Biochemist: This site on prophage ps1 protein 07 mixes greasy side chains with charged ones, mostly on helices. How does a nanobody cover the former while accommodating the latter?

The target is: MKLSELQTIDQNIIKFLAEHRGIDRAVKGKILAQALDIDFRTLQSRIEYLHKQGCAIGSIDNGYFIPTNEDERRAGIIKKQRTGIAINNAVNGYTLAELDWIDQLFKED

The starting nanobody is: QLQLVESGGGLVQAGGSMRLSCAASRNIINYLMGWHRQAPGKQRELVAKIAGEFAFYADSVKGRFTISRDNTKNTVYLQMNSLKVEDTAVYYCAAIDIGTEHEYWGQGTQVTVSS

In silico complex, binder last:
């Protein structure tokens, strides 16, 4: 994938973040959105798309950054990883529930 | 702590030009820099902003105003051309630290456009 094949908005995100390498250089997401003159939800959607394309943009509470080593790469995805695990656990609980689960709750024995 | 000092304001006739400067007390490379203005009786509004190579403008000034920065001088500029009476306001320089979101503001400089 070449930079020129991306939408202009994605190119701008990558160009901006290329100047912010390392976890200590993270850019707050709302400020990144302001700097690029886009709304924050649009920024989040494009980051998700870029992740699916193999662009390893680190995401932490302090913002977005370009990882420079394996420790930073790992740190940059932990929150998203935990969310995925939690979602899968919820799906499993829903799927395994007996249809009369609510009636069972009202039993006082 | 970041200090911002505006200069270059004053009186100008409509159709004229003026350049504002904002001197920062330290390196501005990691800041979202901007110019805002407040006319009497109105809310402060964004005029222009710049971070890295990206500059954006309010619709009311697009094509007439240009924001730029000189990182070696820690200075941001606002070139204002084709000035109109409605551009009359106090102009403020602002900086937002891109890592902490902390905001810094200058004291402002008056721009008055006479017809």
């Amino acid at each position: 994938m070449k930079l020129s094949e991306l939408q202009t908005i994605d190119q701008n995100i990558i160009k901006f973040l290329a100047e912010h390498r390392g976890i200590d250089r993270a850019v707050k997401g709302k400020i990144l959105a302001q700097a690029l003159d886009i709304d924050f939800r649009t920024l989040q959607s494009r980051i998700e798309y870029l992740h699916k394309q193999g662009c390893a943009i680190g995401s932490i509470d302090n913002g977005y950054f370009i990882p420079t080593n394996e420790d930073e790469r790992r740190a940059g995805i932990i929150k998203k990883q935990r969310t995925g695990i939690a979602i899968n656990n919820a799906v499993n609980g829903y799927t395994l529930a007996e249809l009369d689960w609510i009636d069972q709750l009202f039993k006082e024995d | 702590q970041l200090q911002l000092v505006e200069s270059g304001g004053g009186l100008v006739q409509a159709g004229g030009s003026m350049r504002l400067s904002c001197a920062a007390s330290r390196n501005i490379i990691n800041y979202l820099m901007g110019w805002h203005r407040q006319a009497p009786g109105k809310q402060r509004e964004l005029v222009a902003k710049i971070a890295g190579e990206f500059a954006f403008y309010a619709d009311s000034v697009k094509g007439r105003f240009t924001i730029s920065r000189d990182n070696t001088k820690n200075t941001v500029y606002l070139q204002m051309n084709s000035l109109k009476v409605e551009d009359t306001a106090v102009y403020y320089c602002a900086a937002i630290d891109i890592g902490t979101e902390h905001e810094y503001w200058g004291q402002g400089t008056q721009v008055t456009v006479s017809s």

Structural biologist: We can compare designs, each against the best so far, which I call the reference. All structures and outcomes here come from computational prediction, not measurement. Numbering runs sequentially along each chain, with no antibody scheme, and residues are the nanobody's unless I assign them to the target.

Biochemist: What does K49->N + F56->S + E101->D do?

Structural biologist: Predicted binding is greatly reduced. In the reference, K49 in CDR2 forms a salt bridge with target D37 and a hydrogen bond to the backbone of target Q34. F56 lies against target L36 and D37, while E101 in CDR3 meets target K28 and I31. All three side chains shrink and no reliable pose emerges, so I cannot apportion blame.

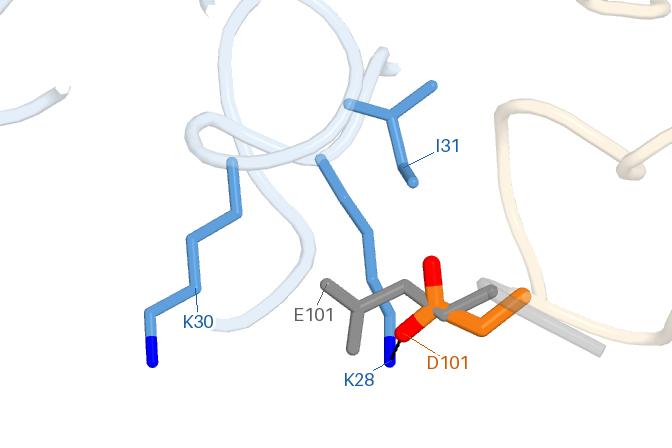
E101->D beside target K28, K30 and I31, with the old side chain gray, the new one orange and target residues blue. These views use one predicted model apiece and draw its polar contacts as dashes; the text counts only contacts that most of the models share.

Biochemist: And A51->V + G99->A + E101->K?

Structural biologist: That is expected to hurt badly, and its placement is uncertain. A51 normally rests on target F16, and G99 grazes target A26, K28 and N62. Added bulk might crowd either spot, or K101 might repel target K28.

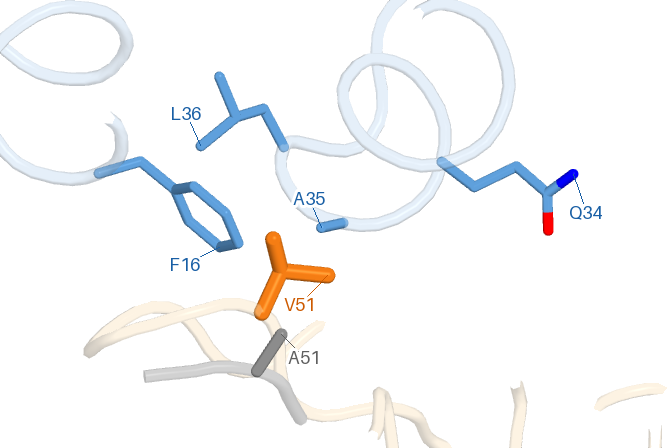
A51->V overlaid on the earlier pose, near target F16, A35 and L36.

Biochemist: What about F56->E alone?

Structural biologist: The modelled interface deteriorates sharply, leaving no dependable pose. A carboxylate would probably cover target L36 poorly and put like charge beside target D37.

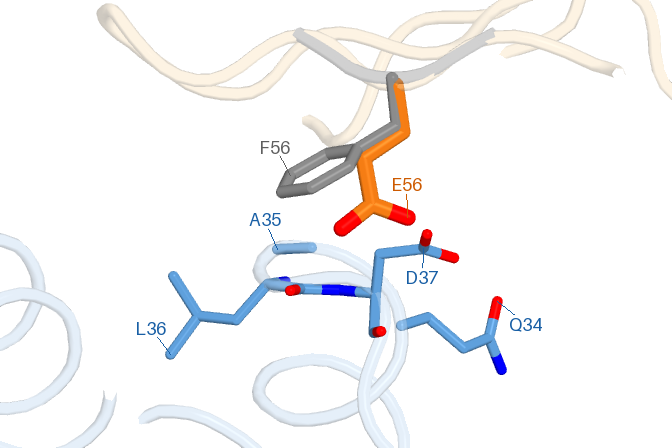
F56->E overlaid on the earlier pose, near target L36 and D37.

Biochemist: How does E101->W fare?

Structural biologist: It is predicted to bind much more weakly, with no settled arrangement. Tryptophan may be too bulky where glutamate lies along target K28 and I31, and it removes a negative charge near that lysine.

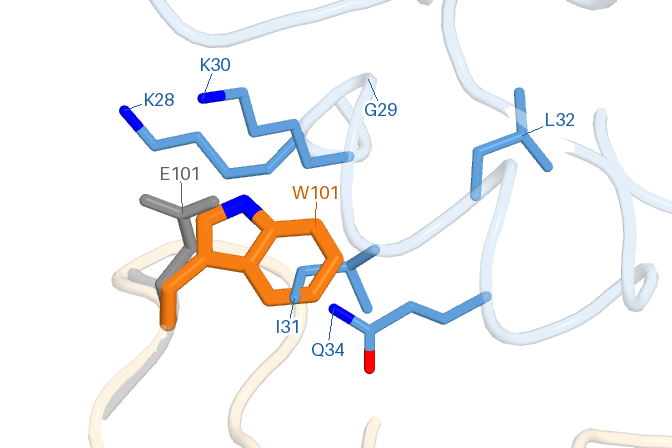
E101->W overlaid on the earlier pose, near target K28, I31 and Q34.

Biochemist: And F56->R?

Structural biologist: It is predicted to be very harmful. Arginine could in principle pair with target D37, yet no convincing complex forms. With both charges disfavored, the ring's packing against target L36 seems to be what matters.

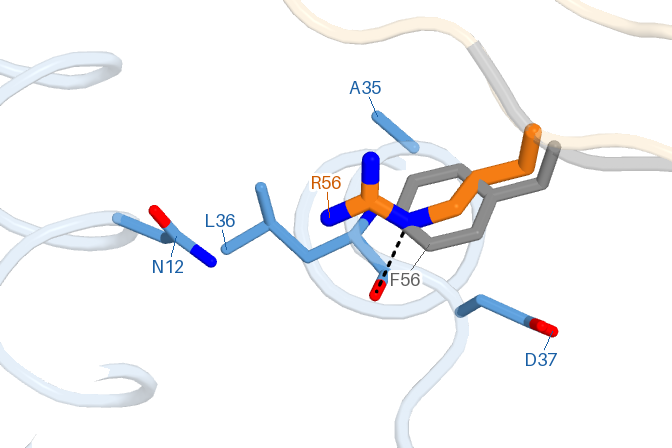
F56->R beside target L36 and D37.

Biochemist: What happens with N30->D?

Structural biologist: The modelled interface improves greatly. In CDR1, the hydrogen bond from N30 to target R25 becomes a salt bridge. Aspartate has nearly the same shape, so it probably adds attraction to this loop arginine without needing more room. Elsewhere, A51 gains contact with target A35, and I98 with target F16. This design becomes the reference.

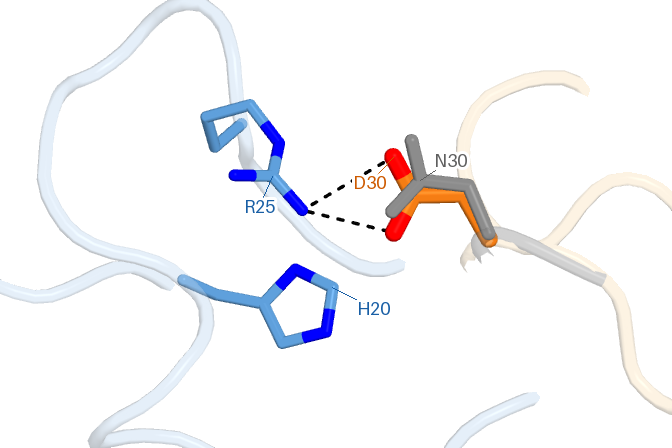
N30->D beside target H20 and R25.

Biochemist: From there, K49->Y + I98->S + E101->D?

Structural biologist: Predicted binding falls steeply, and the pose is unresolved. I98 in CDR3 nestles among target F16, H20, V27 and I31, with a main-chain hydrogen bond to the backbone of target K28. Serine would probably leave that largely nonpolar patch underfilled, though the other substitutions may contribute.

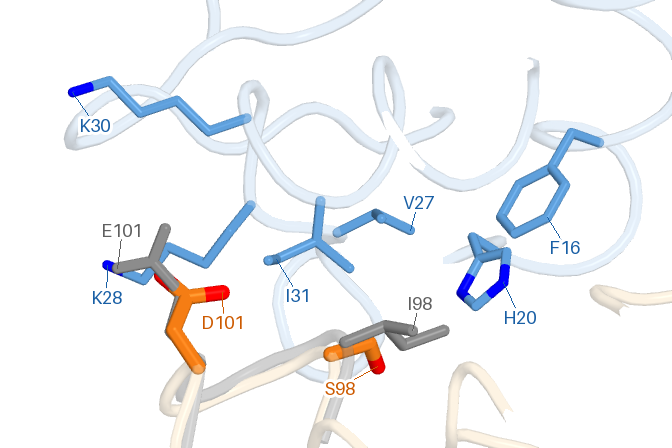
I98->S + E101->D overlaid on the earlier pose, near target F16, V27, K28 and I31.

Biochemist: What of L32->Q?

Structural biologist: It is expected to hurt considerably. L32 in CDR1 covers target I31, Q34 and A35 along a helix. The design cannot be placed reliably, but an amide plausibly suits that surface less well than leucine's hydrocarbon does.

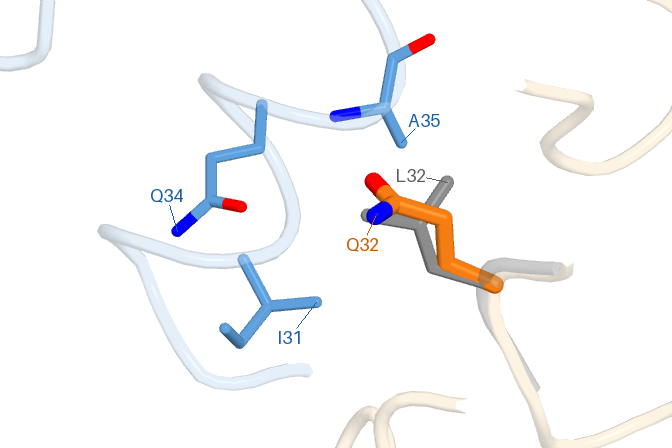
L32->Q overlaid on the earlier pose, near target I31, Q34 and A35.

Biochemist: And E101->Y?

Structural biologist: Predicted binding is much reduced, with no trustworthy pose. Like tryptophan, tyrosine replaces a flexible acid with a neutral ring, suggesting that target K28 and I31 favor glutamate's shape, its charge or both.

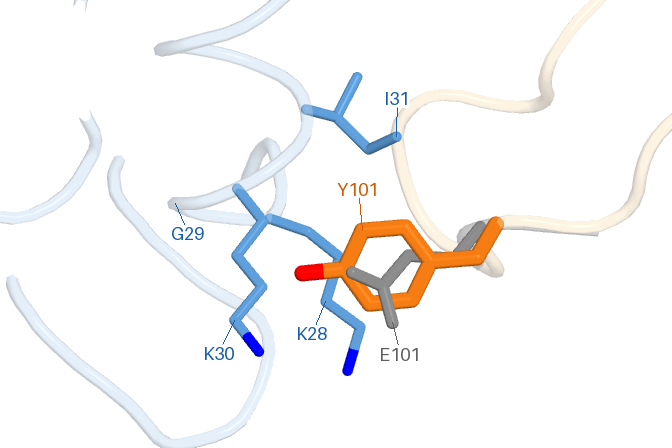
E101->Y beside target K28, K30 and I31.

Biochemist: What does K49->Y do by itself?

Structural biologist: The modelled interface deteriorates severely, and the new contacts are uncertain. Tyrosine cannot reproduce the salt bridge to target D37 and may also forfeit the hydrogen bond to target Q34.

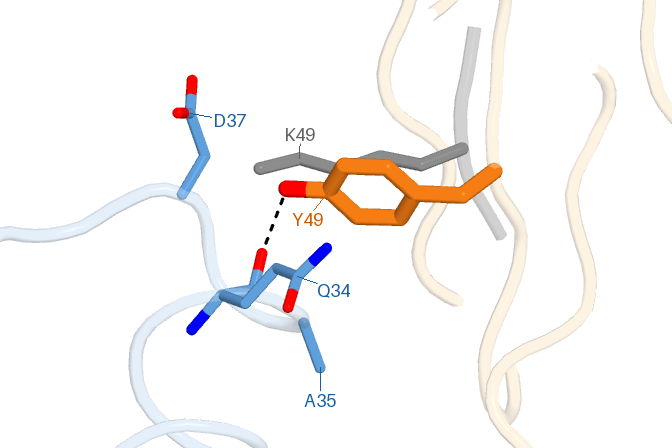
K49->Y beside target Q34, A35 and D37.

Biochemist: How about K49->S + F54->S + F56->L?

Structural biologist: That design is predicted to bind far more weakly and finds no clear seat. F54 ordinarily touches target N12, F16 and L36. Removing both rings and the lysine probably strips away much of CDR2's contact surface, but their separate costs are unknown.

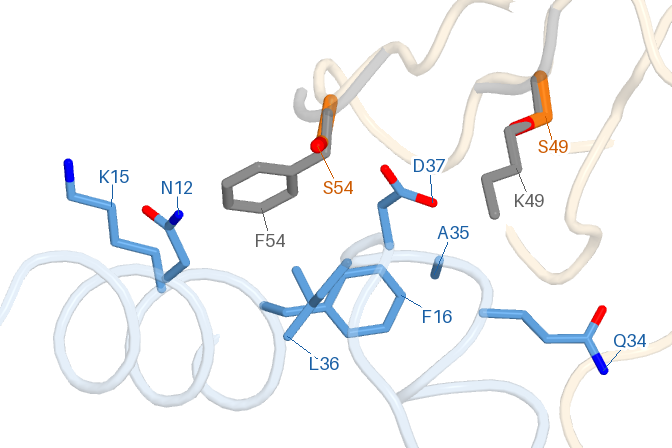
F54->S + K49->S overlaid on the earlier pose, near target N12, F16, L36 and D37.

Biochemist: And A51->I + I98->W + G99->Y?

Structural biologist: Together they are predicted to be highly harmful. All three add bulk, and positions 51 and 98 already touch target F16. Crowding is plausible, although there is no credible pose to confirm it.

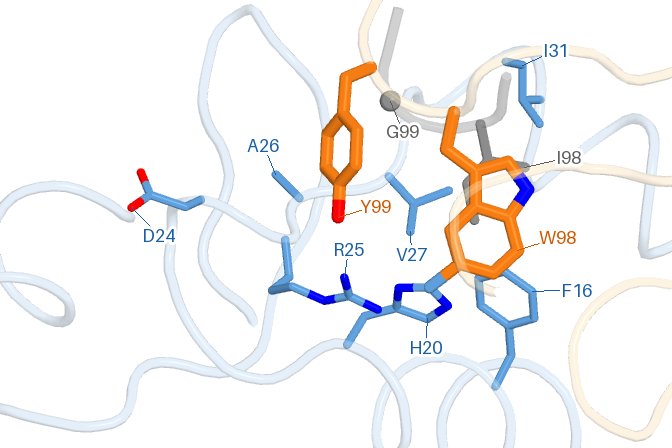
I98->W + G99->Y beside target F16, H20, A26 and V27.

Biochemist: What about I98->V?

Structural biologist: Predicted binding is improved, making this the reference. Valine, one carbon smaller, keeps the packing with target V27 and I31 and the backbone bond to target K28, but no longer reaches target F16 or H20. The contacts do not explain the gain.

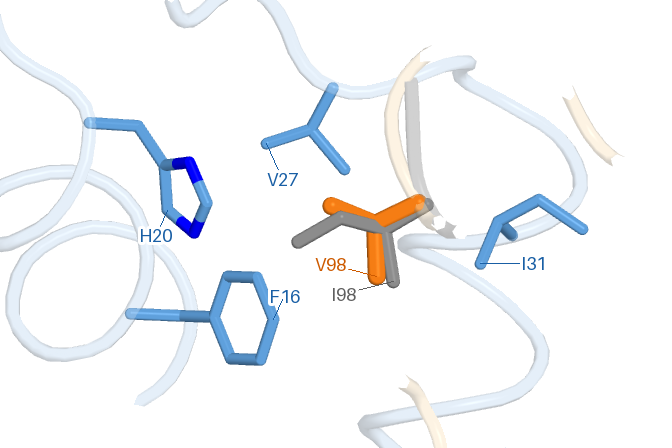
I98->V beside target F16, H20, V27 and I31.

Biochemist: On that background, A51->V?

Structural biologist: It is expected to hurt a great deal, leaving the complex ill defined. Alanine's methyl already meets target F16, so a branched side chain may not fit. That would agree with the earlier combinations containing valine or isoleucine here.

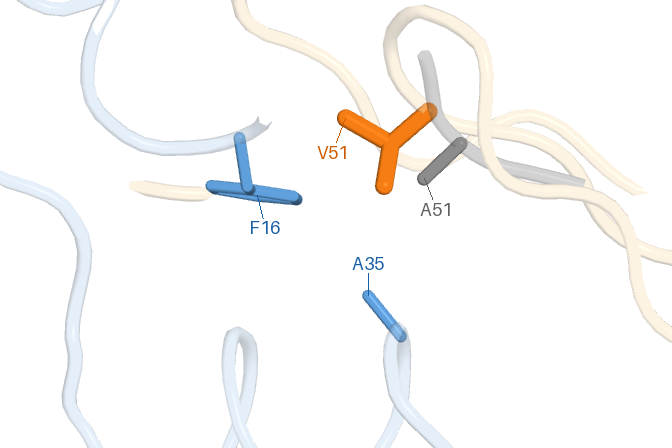
A51->V beside target F16 and A35.

Biochemist: And D30->M?

Structural biologist: The modelled interface deteriorates markedly. Methionine lies against target H20 and R25, but the salt bridge is gone. Since neutral asparagine also trails aspartate, charge appears more valuable here than contact alone.

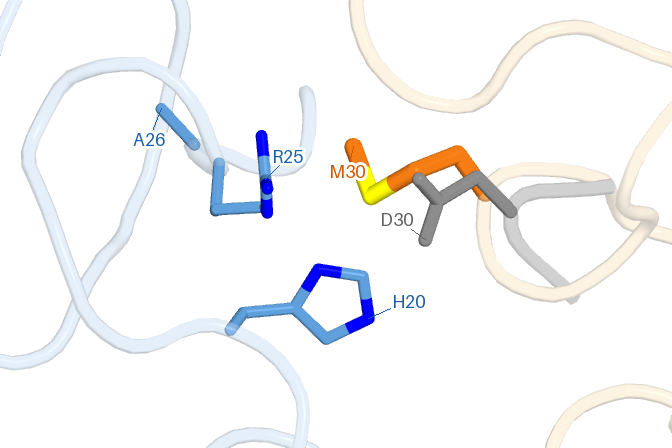
D30->M beside target H20, R25 and A26.

Biochemist: How does G52->S + F56->H + V98->I compare?

Structural biologist: Predicted binding is reduced. Where G52 only brushes target F16, serine sits against it and hydrogen-bonds to target E19. H56 retains contact with target L36 and D37, and I98 regains target F16 and H20. The more polar ring or the reversal of the helpful valine substitution may outweigh any benefit from serine.

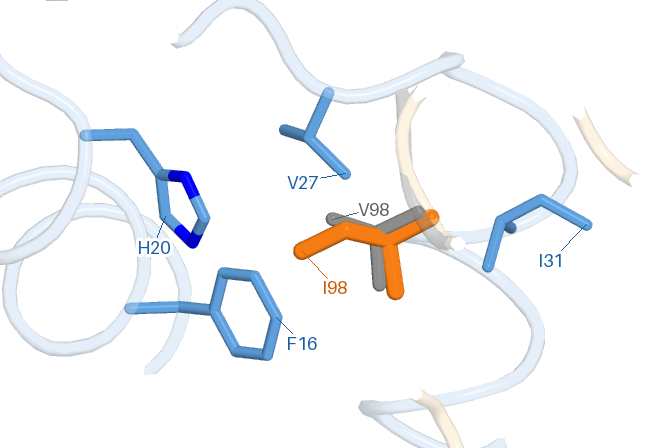
V98->I beside target F16, H20, V27 and I31.

Biochemist: What about F54->S + I96->M + V98->M?

Structural biologist: Much weaker binding is predicted, without a reliable pose. I96 and V98 both touch target I31, and flexible methionines may fit it less neatly. Losing the F54 ring could equally be responsible.

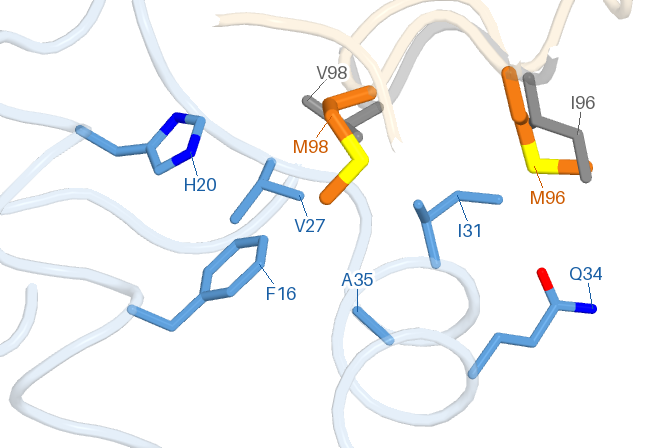
V98->M + I96->M beside target F16, V27 and I31.

Biochemist: And G52->D + D97->N + V98->I?

Structural biologist: This design is predicted to bind more tightly and becomes the reference. D52 rests against target F16 and H20, and both D52 and D30 now hydrogen-bond to that histidine. N97 skims target I31, whereas D97 has no steady partner, and I98 again reaches target F16 and H20. The design also outranks the earlier one with only N30->D, which shares I98. The substitutions at 52 and 97 therefore seem helpful as a pair, though neither is isolated.

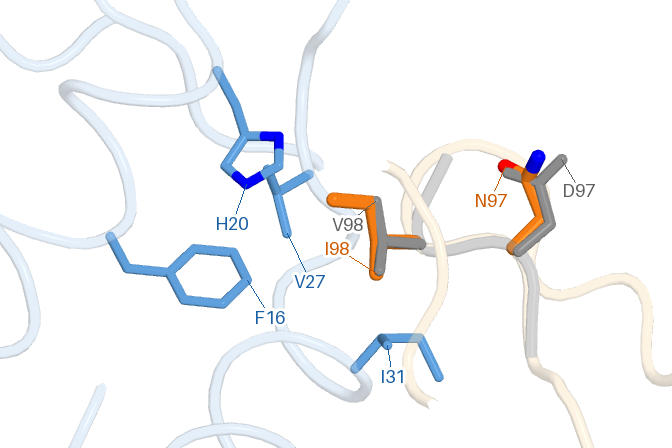
V98->I + D97->N beside target F16, H20, V27 and I31.

Biochemist: What does K49->Y + F56->L + E101->D do?

Structural biologist: Predicted binding drops sharply, and no pose is convincing. K49->Y, already harmful alone, removes the salt bridge to target D37 and may suffice to explain it. The effects of leucine near target L36 and the shorter acid near target K28 cannot be separated out.

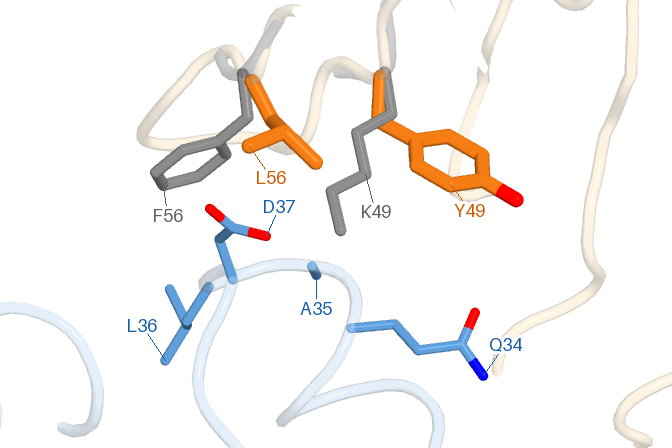
F56->L + K49->Y overlaid on the earlier pose, near target Q34, L36 and D37.

Biochemist: Which design ranks highest overall?

Structural biologist: The one carrying N30->D + G52->D + D97->N, with isoleucine at 98 as in the start. Its interface is confidently modelled, and predicted binding is greatly improved over the starting nanobody.

Its sequence is: QLQLVESGGGLVQAGGSMRLSCAASRNIIDYLMGWHRQAPGKQRELVAKIADEFAFYADSVKGRFTISRDNTKNTVYLQMNSLKVEDTAVYYCAAINIGTEHEYWGQGTQVTVSS

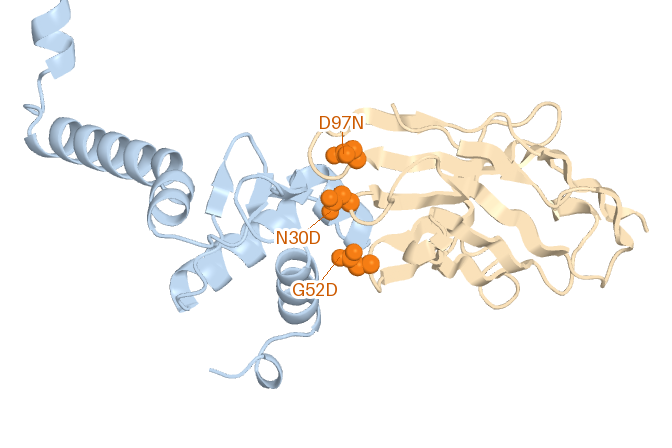
The whole final complex, with the target pale blue, the nanobody pale orange and side chains differing from the start as orange spheres.

Biochemist: So what does this target want from a binder?

Structural biologist: The predictions favor closely fitted nonpolar contacts flanked by matched charges. L32, I96 and isoleucine or valine at 98 gather around target I31, with the backbone at 98 bonded to target K28. F54 and F56 cover target L36, and a small A51 meets target F16.

Around these, they favor aspartate at 30 for target R25, lysine at 49 for target D37 and glutamate at 101 beside target K28. Aspartate at 52, bonding to target H20, is favored in company with N97.

They argue against branching at 51, glutamine at 32, either charge at 56, aromatics at 49 or 101, and giving up the negative charge at 30.